Biochemist: How does the starting design sit on its target? It is an 87-residue minibinder against the lactose/cellobiose-specific IIB subunit of a PTS system from Anaerofustis.

Target: MKIITVCGMGMGTSLILKMTIESVLKKEGLSAEVVHSDLGSAKAQNADLFAISVDMVNAFGESGKNYVAVQSVFDENGVRETVLPVVKKFLEENEK

Starting design: SRMMRRAQRQFRRLVRSMLRSMSPEELREVRRSWEREGRRGGPRGAARALHLIFPNTSEEDYANFLAAGYHEAFEEAVDEFFAEADQ

Predicted starting complex, target first:
Amino acid sequence: MKIITVCGMGMGTSLILKMTIESVLKKEGLSAEVVHSDLGSAKAQNADLFAISVDMVNAFGESGKNYVAVQSVFDENGVRETVLPVVKKFLEENEK
Amino acid sequence: SRMMRRAQRQFRRLVRSMLRSMSPEELREVRRSWEREGRRGGPRGAARALHLIFPNTSEEDYANFLAAGYHEAFEEAVDEFFAEADQ
């Protein structure tokens, strides 16, 4: 499973979102490829899920890509609640 | 700035949360790197320890990230974690 993180705020926030998702997945014993990106590059790429900061919803939501919006890139519990159900559903539906 | 301080605080929490999830073997490697190079090596020395905690980004990118304002938060998180572990 491939996840792309997108945040438009700078200050390394897309990388922090990537690290937050990696922390959540490790604690659940799950594995996925997580890659951080800017908006323009992300629109040209394919992934199983895009995890975006809520400020990007208007610019990204028109893309037709499969995404979730996180309220805060720093809130591990919020990221867990938003991202983890989608990852689990994907893995269940795409089991080997 | 207020946003930057929030980011630093949340990064510190993220680092501590990840350290608590790591195995004793993983923690020994982080501690060795931190004590040998990281604690006194600035952002570049600390980048190896951060890479051992979150291995899916390069040490160079972590050095740049730490230098951009996260180095002190990282130091606090790692030092506090191992101080608690020694008690």

Structural biologist: The structures and binding changes here are all computed, not measured. The binder's first helix lays Ala7 and Gln10 against target Phe74, and Phe11 and Leu14 against target Met19. A binder loop adds Phe54 beside that methionine, while its Asn56 and Thr57 hydrogen-bond to target Lys18. From helix 4, Phe65 covers target Gly12, Leu15, Ile16 and Met19, and from helix 5, Tyr70 reaches target Met11 and Ile16.

Biochemist: With that as the baseline, should the binder mutant Leu14Ala, Phe54Ala, Phe65Glu be considered a gain-of-binding variant?

Structural biologist: No, it is predicted to lose binding heavily, and it cannot be placed reliably. All three original side chains touch target Met19. Trimming two and making the third charged probably dismantles a hydrophobic cluster, though their effects cannot be separated.

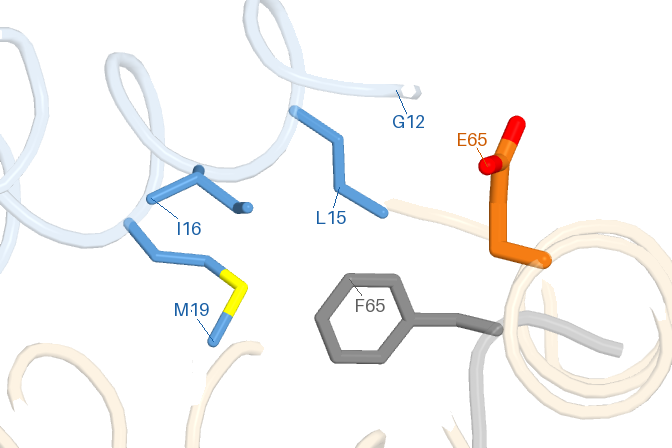
Phe65Glu is shown with target Gly12, Leu15, Ile16 and Met19, with the old side chain gray, the new one orange and target residues blue. Only one of the repeated predictions is pictured each time, with dashes for its possible hydrogen bonds; the discussion ignores those that don't recur across predictions.

Biochemist: Predict the consequence of Leu52Arg for target engagement.

Structural biologist: Probably stronger engagement, and this mutant becomes the baseline. Neither leucine nor arginine at this helix 3 position keeps a contact with the target. Binder Leu14 newly touches target Glu76, but the contacts don't really explain the predicted gain.

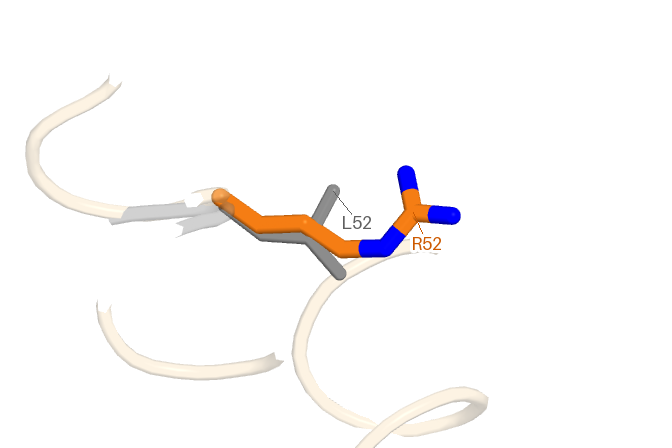
Leu52Arg is shown with no target residue close enough to be drawn.

Biochemist: Suppose I say Gln8Phe, Gln10His and Asp79Glu together would impair recognition. True?

Structural biologist: Not true; predicted recognition improves, and all three join the baseline. Gln10 only rests against target Phe74. His10 keeps that contact and hydrogen-bonds to target Thr20 and the backbone of Val73 and Phe74, which suits a ring able to donate and accept hydrogen bonds. Binder Met3 and Arg6 also close onto Phe74. Positions 8 and 79 make no lasting contact, so histidine is the likeliest contributor, although this mutant doesn't isolate it.

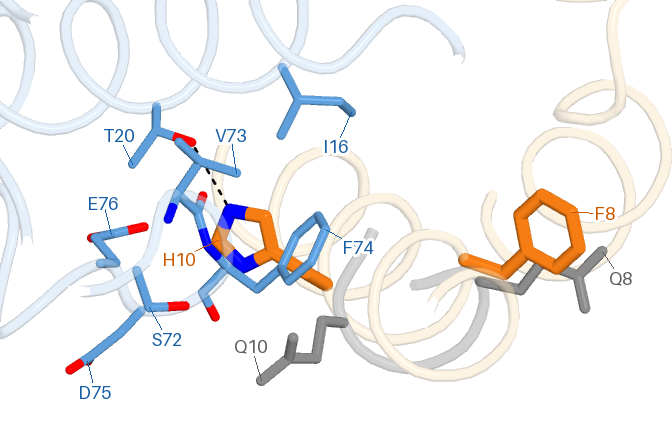
Gln10His and Gln8Phe are shown with target residues including Thr20, Val73 and Phe74.

Biochemist: Do Phe11Met, Phe54Met and Phe65Ile make the association less stable?

Structural biologist: Yes, the modelled association is far less stable. Binder position 11 keeps target Met19 but loses Ile16, and position 65 keeps target Gly12 and Leu15 but loses Ile16 and Met19. Met54 still meets target Met19 and adds Glu22. The replacements are all hydrophobic, which suggests that this patch also needs the breadth of aromatic rings.

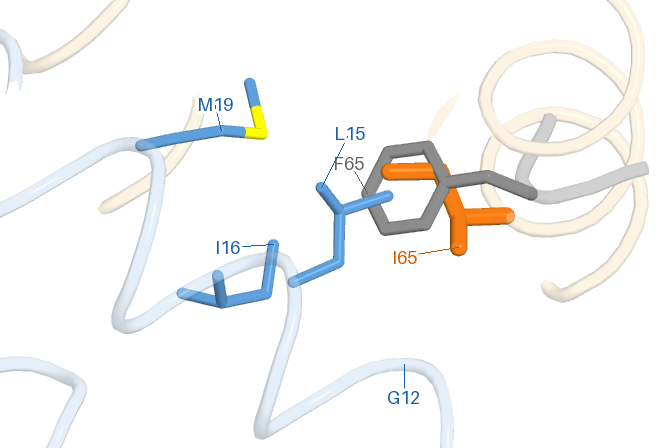
Phe65Ile is shown with target Gly12, Leu15, Ile16 and Met19.

Biochemist: Do Leu14Val, Thr57Ile and Tyr70Ser disrupt association with the target?

Structural biologist: Yes, severe disruption is predicted, with no dependable binding pose. In the baseline, Leu14 lies on target Met19 and Thr20, Thr57 bonds to target Lys18, and Tyr70 bonds to the target Met11 backbone while covering Ile16. Valine and serine are shorter than what they replace, and isoleucine has no hydroxyl, so any of them could contribute.

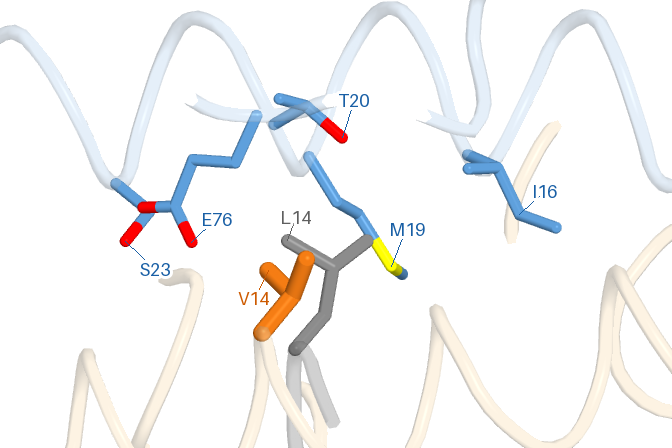
Leu14Val is shown with target residues including Ile16, Met19 and Thr20.

Biochemist: Does the Ala7Pro, Phe11Asn, Leu14Met mutant gain or lose affinity compared with the baseline?

Structural biologist: It loses a great deal of predicted affinity, and its placement is uncertain. These helix 1 positions normally face target Phe74, Ile16, Met19 and Thr20. Proline may distort the helix, and asparagine would put a polar amide where a ring covers Ile16 and Met19.

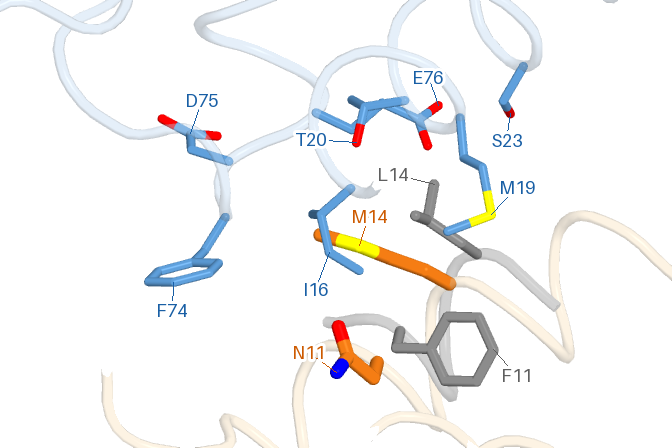
Leu14Met and Phe11Asn are laid onto the earlier design's pose, near target Ile16, Met19, Thr20 and Phe74.

Biochemist: Would Ser21Gln, Asp61Ser and Phe65Tyr make a gain-of-binding mutant?

Structural biologist: No, computed binding falls sharply. Tyr65 hydrogen-bonds to target His36 and touches Met11, but leaves Ile16 and Met19. Ser61 loses the aspartate's faint contact with His36, while Gln21 gains contacts at target Lys26 and Lys27. Hydrogen bonds from binder His10, Ser17 and Asn56 also go. The new polar contacts apparently cannot repay those losses and the poorer hydrophobic cover.

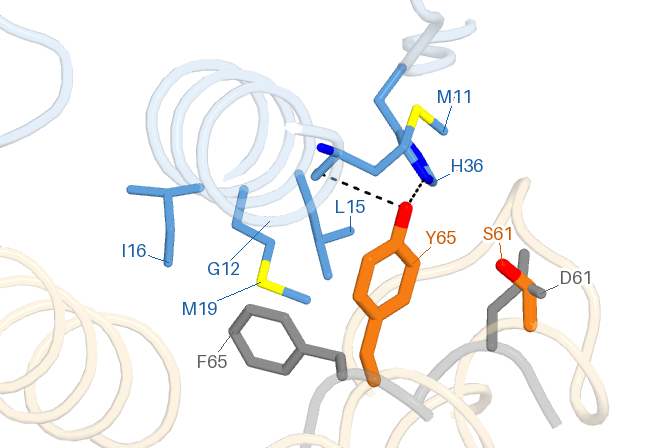
Phe65Tyr and Asp61Ser are shown with target residues including Ile16, Met19 and His36.

Biochemist: What would Leu14Asp, Asn56Tyr and Tyr62Phe do to engagement?

Structural biologist: Engagement is expected to be much weaker, and no trustworthy pose emerges. Aspartate would bring a charge to the spot where Leu14 meets target Met19 and Thr20, a plausible penalty. The other mutations might disturb Asn56's backbone bond to target Lys18 or Tyr62's contact with target Leu15.

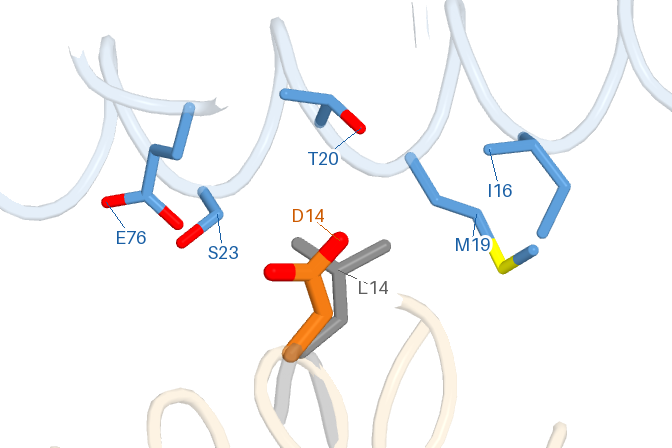
Leu14Asp is laid onto the earlier design's pose, near target Met19, Thr20 and Glu76.

Biochemist: Ser17Trp would impair recognition of the target. True?

Structural biologist: Not true; predicted recognition stays about steady, and the baseline keeps serine. Its hydrogen bond to target Lys27 gives way to tryptophan lying against Lys26 and Lys27. Lysine's long carbon chain can support a ring, so the exchange may be roughly even.

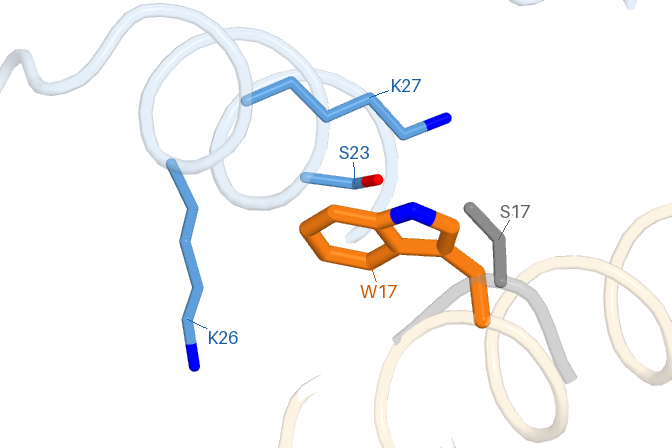
Ser17Trp is shown with target Ser23, Lys26 and Lys27.

Biochemist: Is the complex less stable with Tyr62Ala, Phe65Tyr and Tyr70Trp?

Structural biologist: Yes, far less stable in the prediction, with no settled arrangement to inspect. The original rings together cover target Gly12, Leu15, Ile16 and Met19. Alanine removes a ring, tyrosine adds a hydroxyl at a nonpolar patch, and tryptophan may not reproduce Tyr70's bond to the target Met11 backbone.

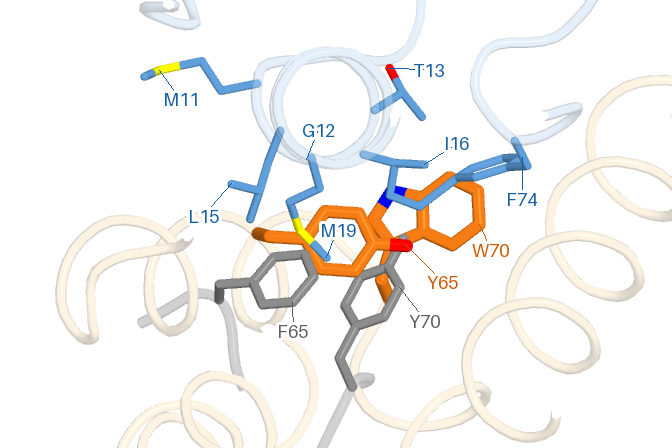
Phe65Tyr and Tyr70Trp are shown with target residues including Met11, Gly12, Leu15 and Ile16.

Biochemist: Explain whether Met4Arg, Phe54Tyr and Tyr62Leu together gain or lose affinity.

Structural biologist: They gain predicted affinity, and all three enter the baseline. Arg4 still touches target Met11, Tyr54 still lies on target Met19, and Leu62 only grazes target Leu15 and Met19. Meanwhile, binder Thr57 settles against Leu15, and Asp61 hydrogen-bonds to target His36. A smaller residue at 62 may let those neighbours approach, but no single mutation can take the credit.

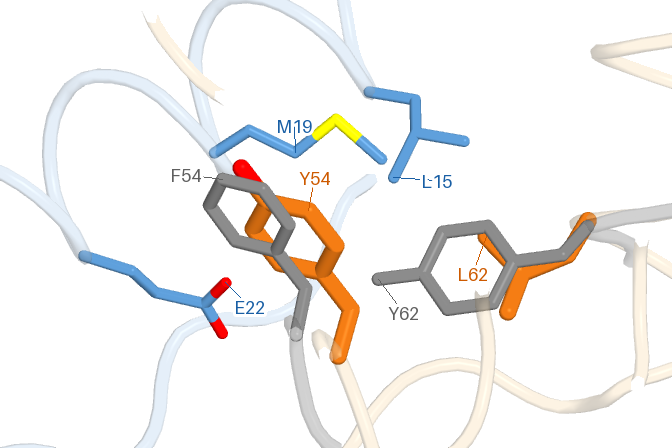
Phe54Tyr and Tyr62Leu are shown with target Leu15, Met19 and Glu22.

Biochemist: Does Thr57Met disrupt the association?

Structural biologist: Yes, the modelled association weakens. Methionine reaches target Leu15 and His36 from the loop, but lacks threonine's bond to Lys18. Binder Asn56 also loses its bond to Lys18, and Asp61 its bond to His36. Although Tyr54 gains bonds to target Lys18 and Glu22, a small hydroxyl-bearing residue seems to seat this loop better.

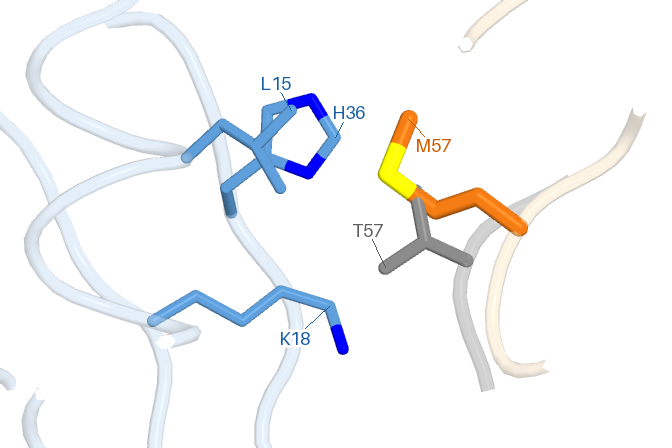
Thr57Met is shown with target Leu15, Lys18 and His36.

Biochemist: Should Met3Tyr, Arg6Trp and Thr57Leu count as a gain-of-binding combination?

Structural biologist: No, a large loss is predicted, and the pose is unresolved. In the baseline, Met3 touches target Met9 and Phe74, while Arg6 lies on Phe74 and bonds to target Ser72. Bulky rings may crowd that corner, and leucine cannot supply Thr57's side-chain hydrogen bonding near target Lys18.

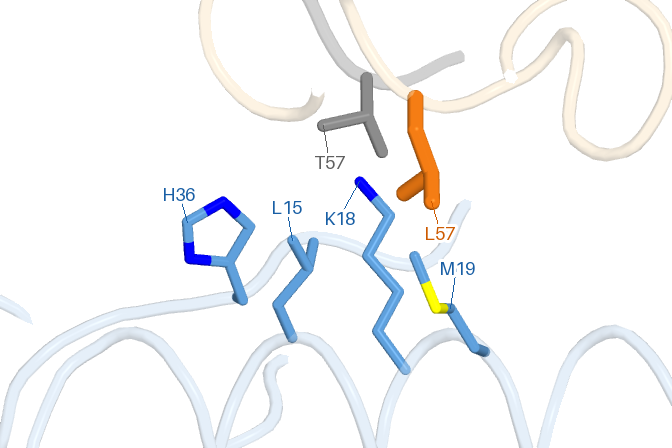
Thr57Leu is shown with target Leu15, Lys18, Met19 and His36.

Biochemist: Predict how Met3Tyr, Ala7Leu and His10Ser affect engagement.

Structural biologist: Weaker engagement is expected. Ser10 still touches target Phe74 but loses histidine's bonds to Thr20, Val73 and Phe74. Tyr3 keeps only target Met9, while Leu7 adds target Met11. The missing hydrogen bonds are a reasonable suspect, though the other mutations may share the cost.

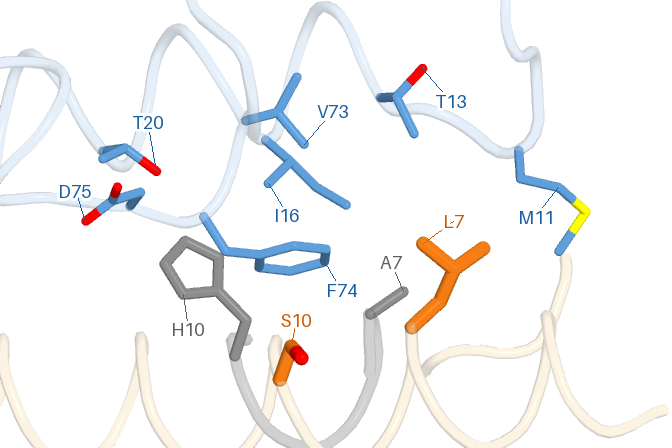
His10Ser and Ala7Leu are shown with target residues including Met11, Thr20, Val73 and Phe74.

Biochemist: Is it true that Phe65Ser would impair recognition?

Structural biologist: True, predicted recognition is greatly impaired. Phenylalanine spans target Gly12, Leu15 and Ile16, whereas serine reaches only Leu15. Binder Arg4, His10 and Asn56 lose contacts too, although Tyr54 gains some. This single mutation shows that position 65 matters in itself, probably because glycine leaves room for a flat ring between the neighbouring hydrophobic side chains.

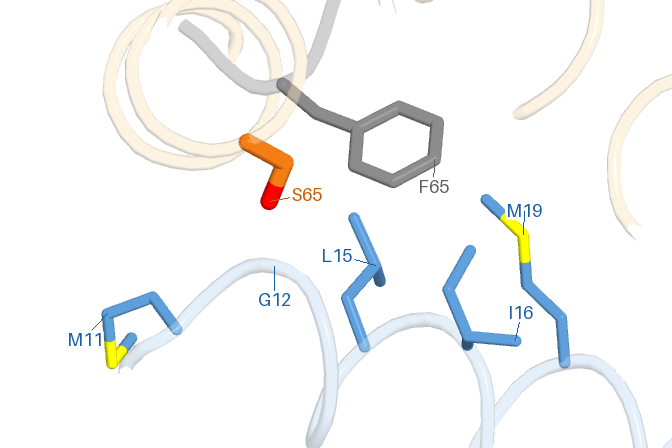
Phe65Ser is shown with target Met11, Gly12, Leu15, Ile16 and Met19.

Biochemist: Do Leu14Phe, Met18His and Phe65Leu destabilize the association?

Structural biologist: Yes, its computed stability drops steeply. Phe14 keeps target Met19 but loses Thr20, and His18 leaves target Lys26 and only brushes Ser23. Binder Phe11 also comes off Met19, perhaps displaced by the new ring. Leu65 retains phenylalanine's partners, so the contacts don't reveal whether it shares the blame.

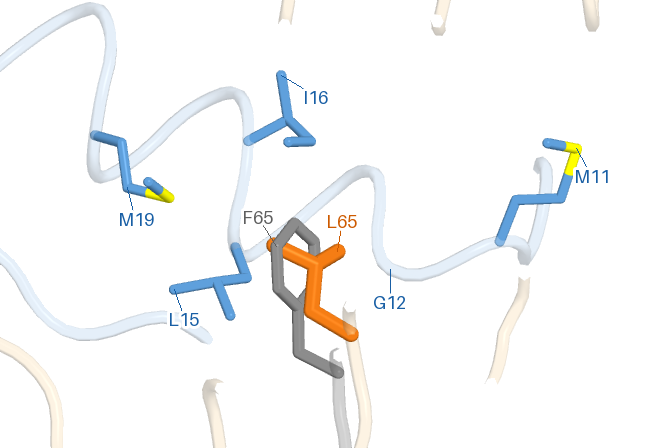
Phe65Leu is shown with target Met11, Gly12, Leu15, Ile16 and Met19.

Biochemist: Does His10Gln disrupt the binder's association with the target?

Structural biologist: Yes, this reversion is predicted to weaken it. Glutamine stays against target Phe74 but loses the bonds to Thr20 and the Val73 and Phe74 backbone. Binder Arg6, Phe11 and Leu14 lose packing as well. This isolates histidine's value. Glutamine can also hydrogen-bond, so the ring's geometry is probably what counts.

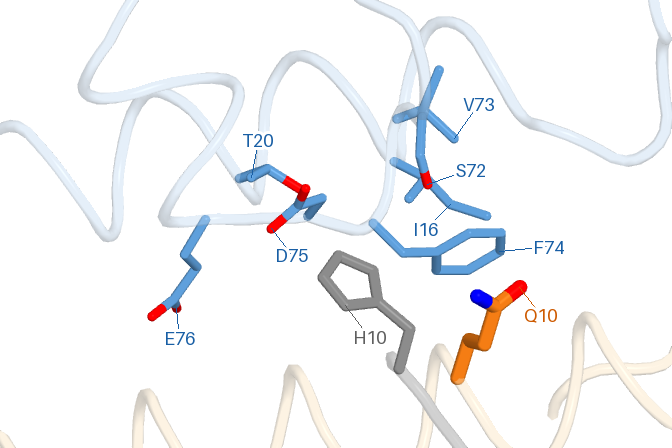
His10Gln is shown with target residues including Thr20, Val73 and Phe74.

Biochemist: Does the Phe8Gln, His10Gln, Leu62Phe mutant gain or lose affinity against the baseline?

Structural biologist: It loses predicted affinity. Position 8 has no stable target contact either way, and Phe62 sits more fully on target Leu15 and Met19. Gln10 again lacks the bonds to target Thr20, Val73 and Phe74, and the extra packing seems insufficient to compensate.

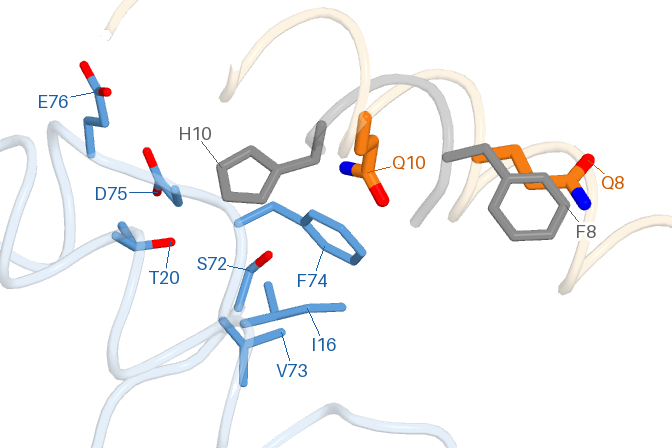
His10Gln and Phe8Gln are shown with target residues including Thr20, Val73 and Phe74.

Biochemist: Which design comes out best overall?

Structural biologist: The one carrying Met4Arg, Gln8Phe, Gln10His, Leu52Arg, Phe54Tyr, Tyr62Leu and Asp79Glu. Its predicted binding is far better than the starting design's, and its interface is modelled with confidence.

Final design: SRMRRRAFRHFRRLVRSMLRSMSPEELREVRRSWEREGRRGGPRGAARALHRIYPNTSEEDLANFLAAGYHEAFEEAVEEFFAEADQ

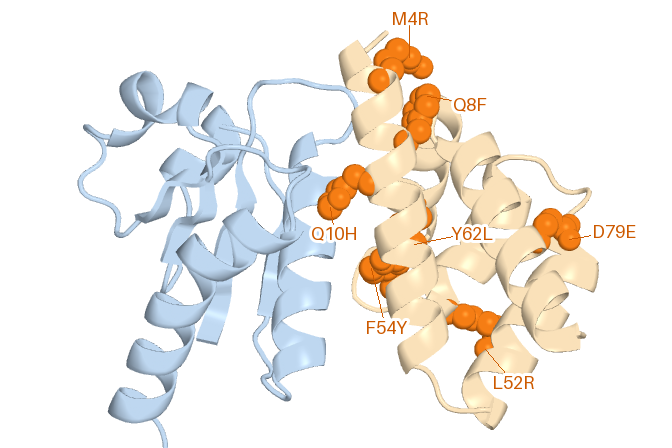
The whole final complex is shown with the target pale blue, the binder pale orange and side chains that differ from the start as orange spheres.

Biochemist: So what does this target want from a binder?

Structural biologist: The predictions favor hydrophobic cover over target Gly12, Leu15, Ile16 and Met19, bordered by well-placed hydrogen bonds. Single mutations give the clearest support to three binder residues: Phe65 on that patch, His10 between target Thr20 and the Val73–Phe74 backbone, and the small, polar Thr57 at target Lys18. Arg52 is also favored, for no evident reason at the interface.

Combined mutations suggest, less firmly, keeping an aromatic ring at binder positions 11 and 54, leucine at 14 and tyrosine at 70. Position 62 can be leucine in the right company, and position 17 tolerates either serine or tryptophan.

The predictions disfavor combinations that shrink the central hydrophobic residues, give them charges or polar groups, or put proline in helix 1. Extra contacts at the edge are unlikely to pay if they cost the central packing or the hydrogen bonds of binder His10 and Thr57.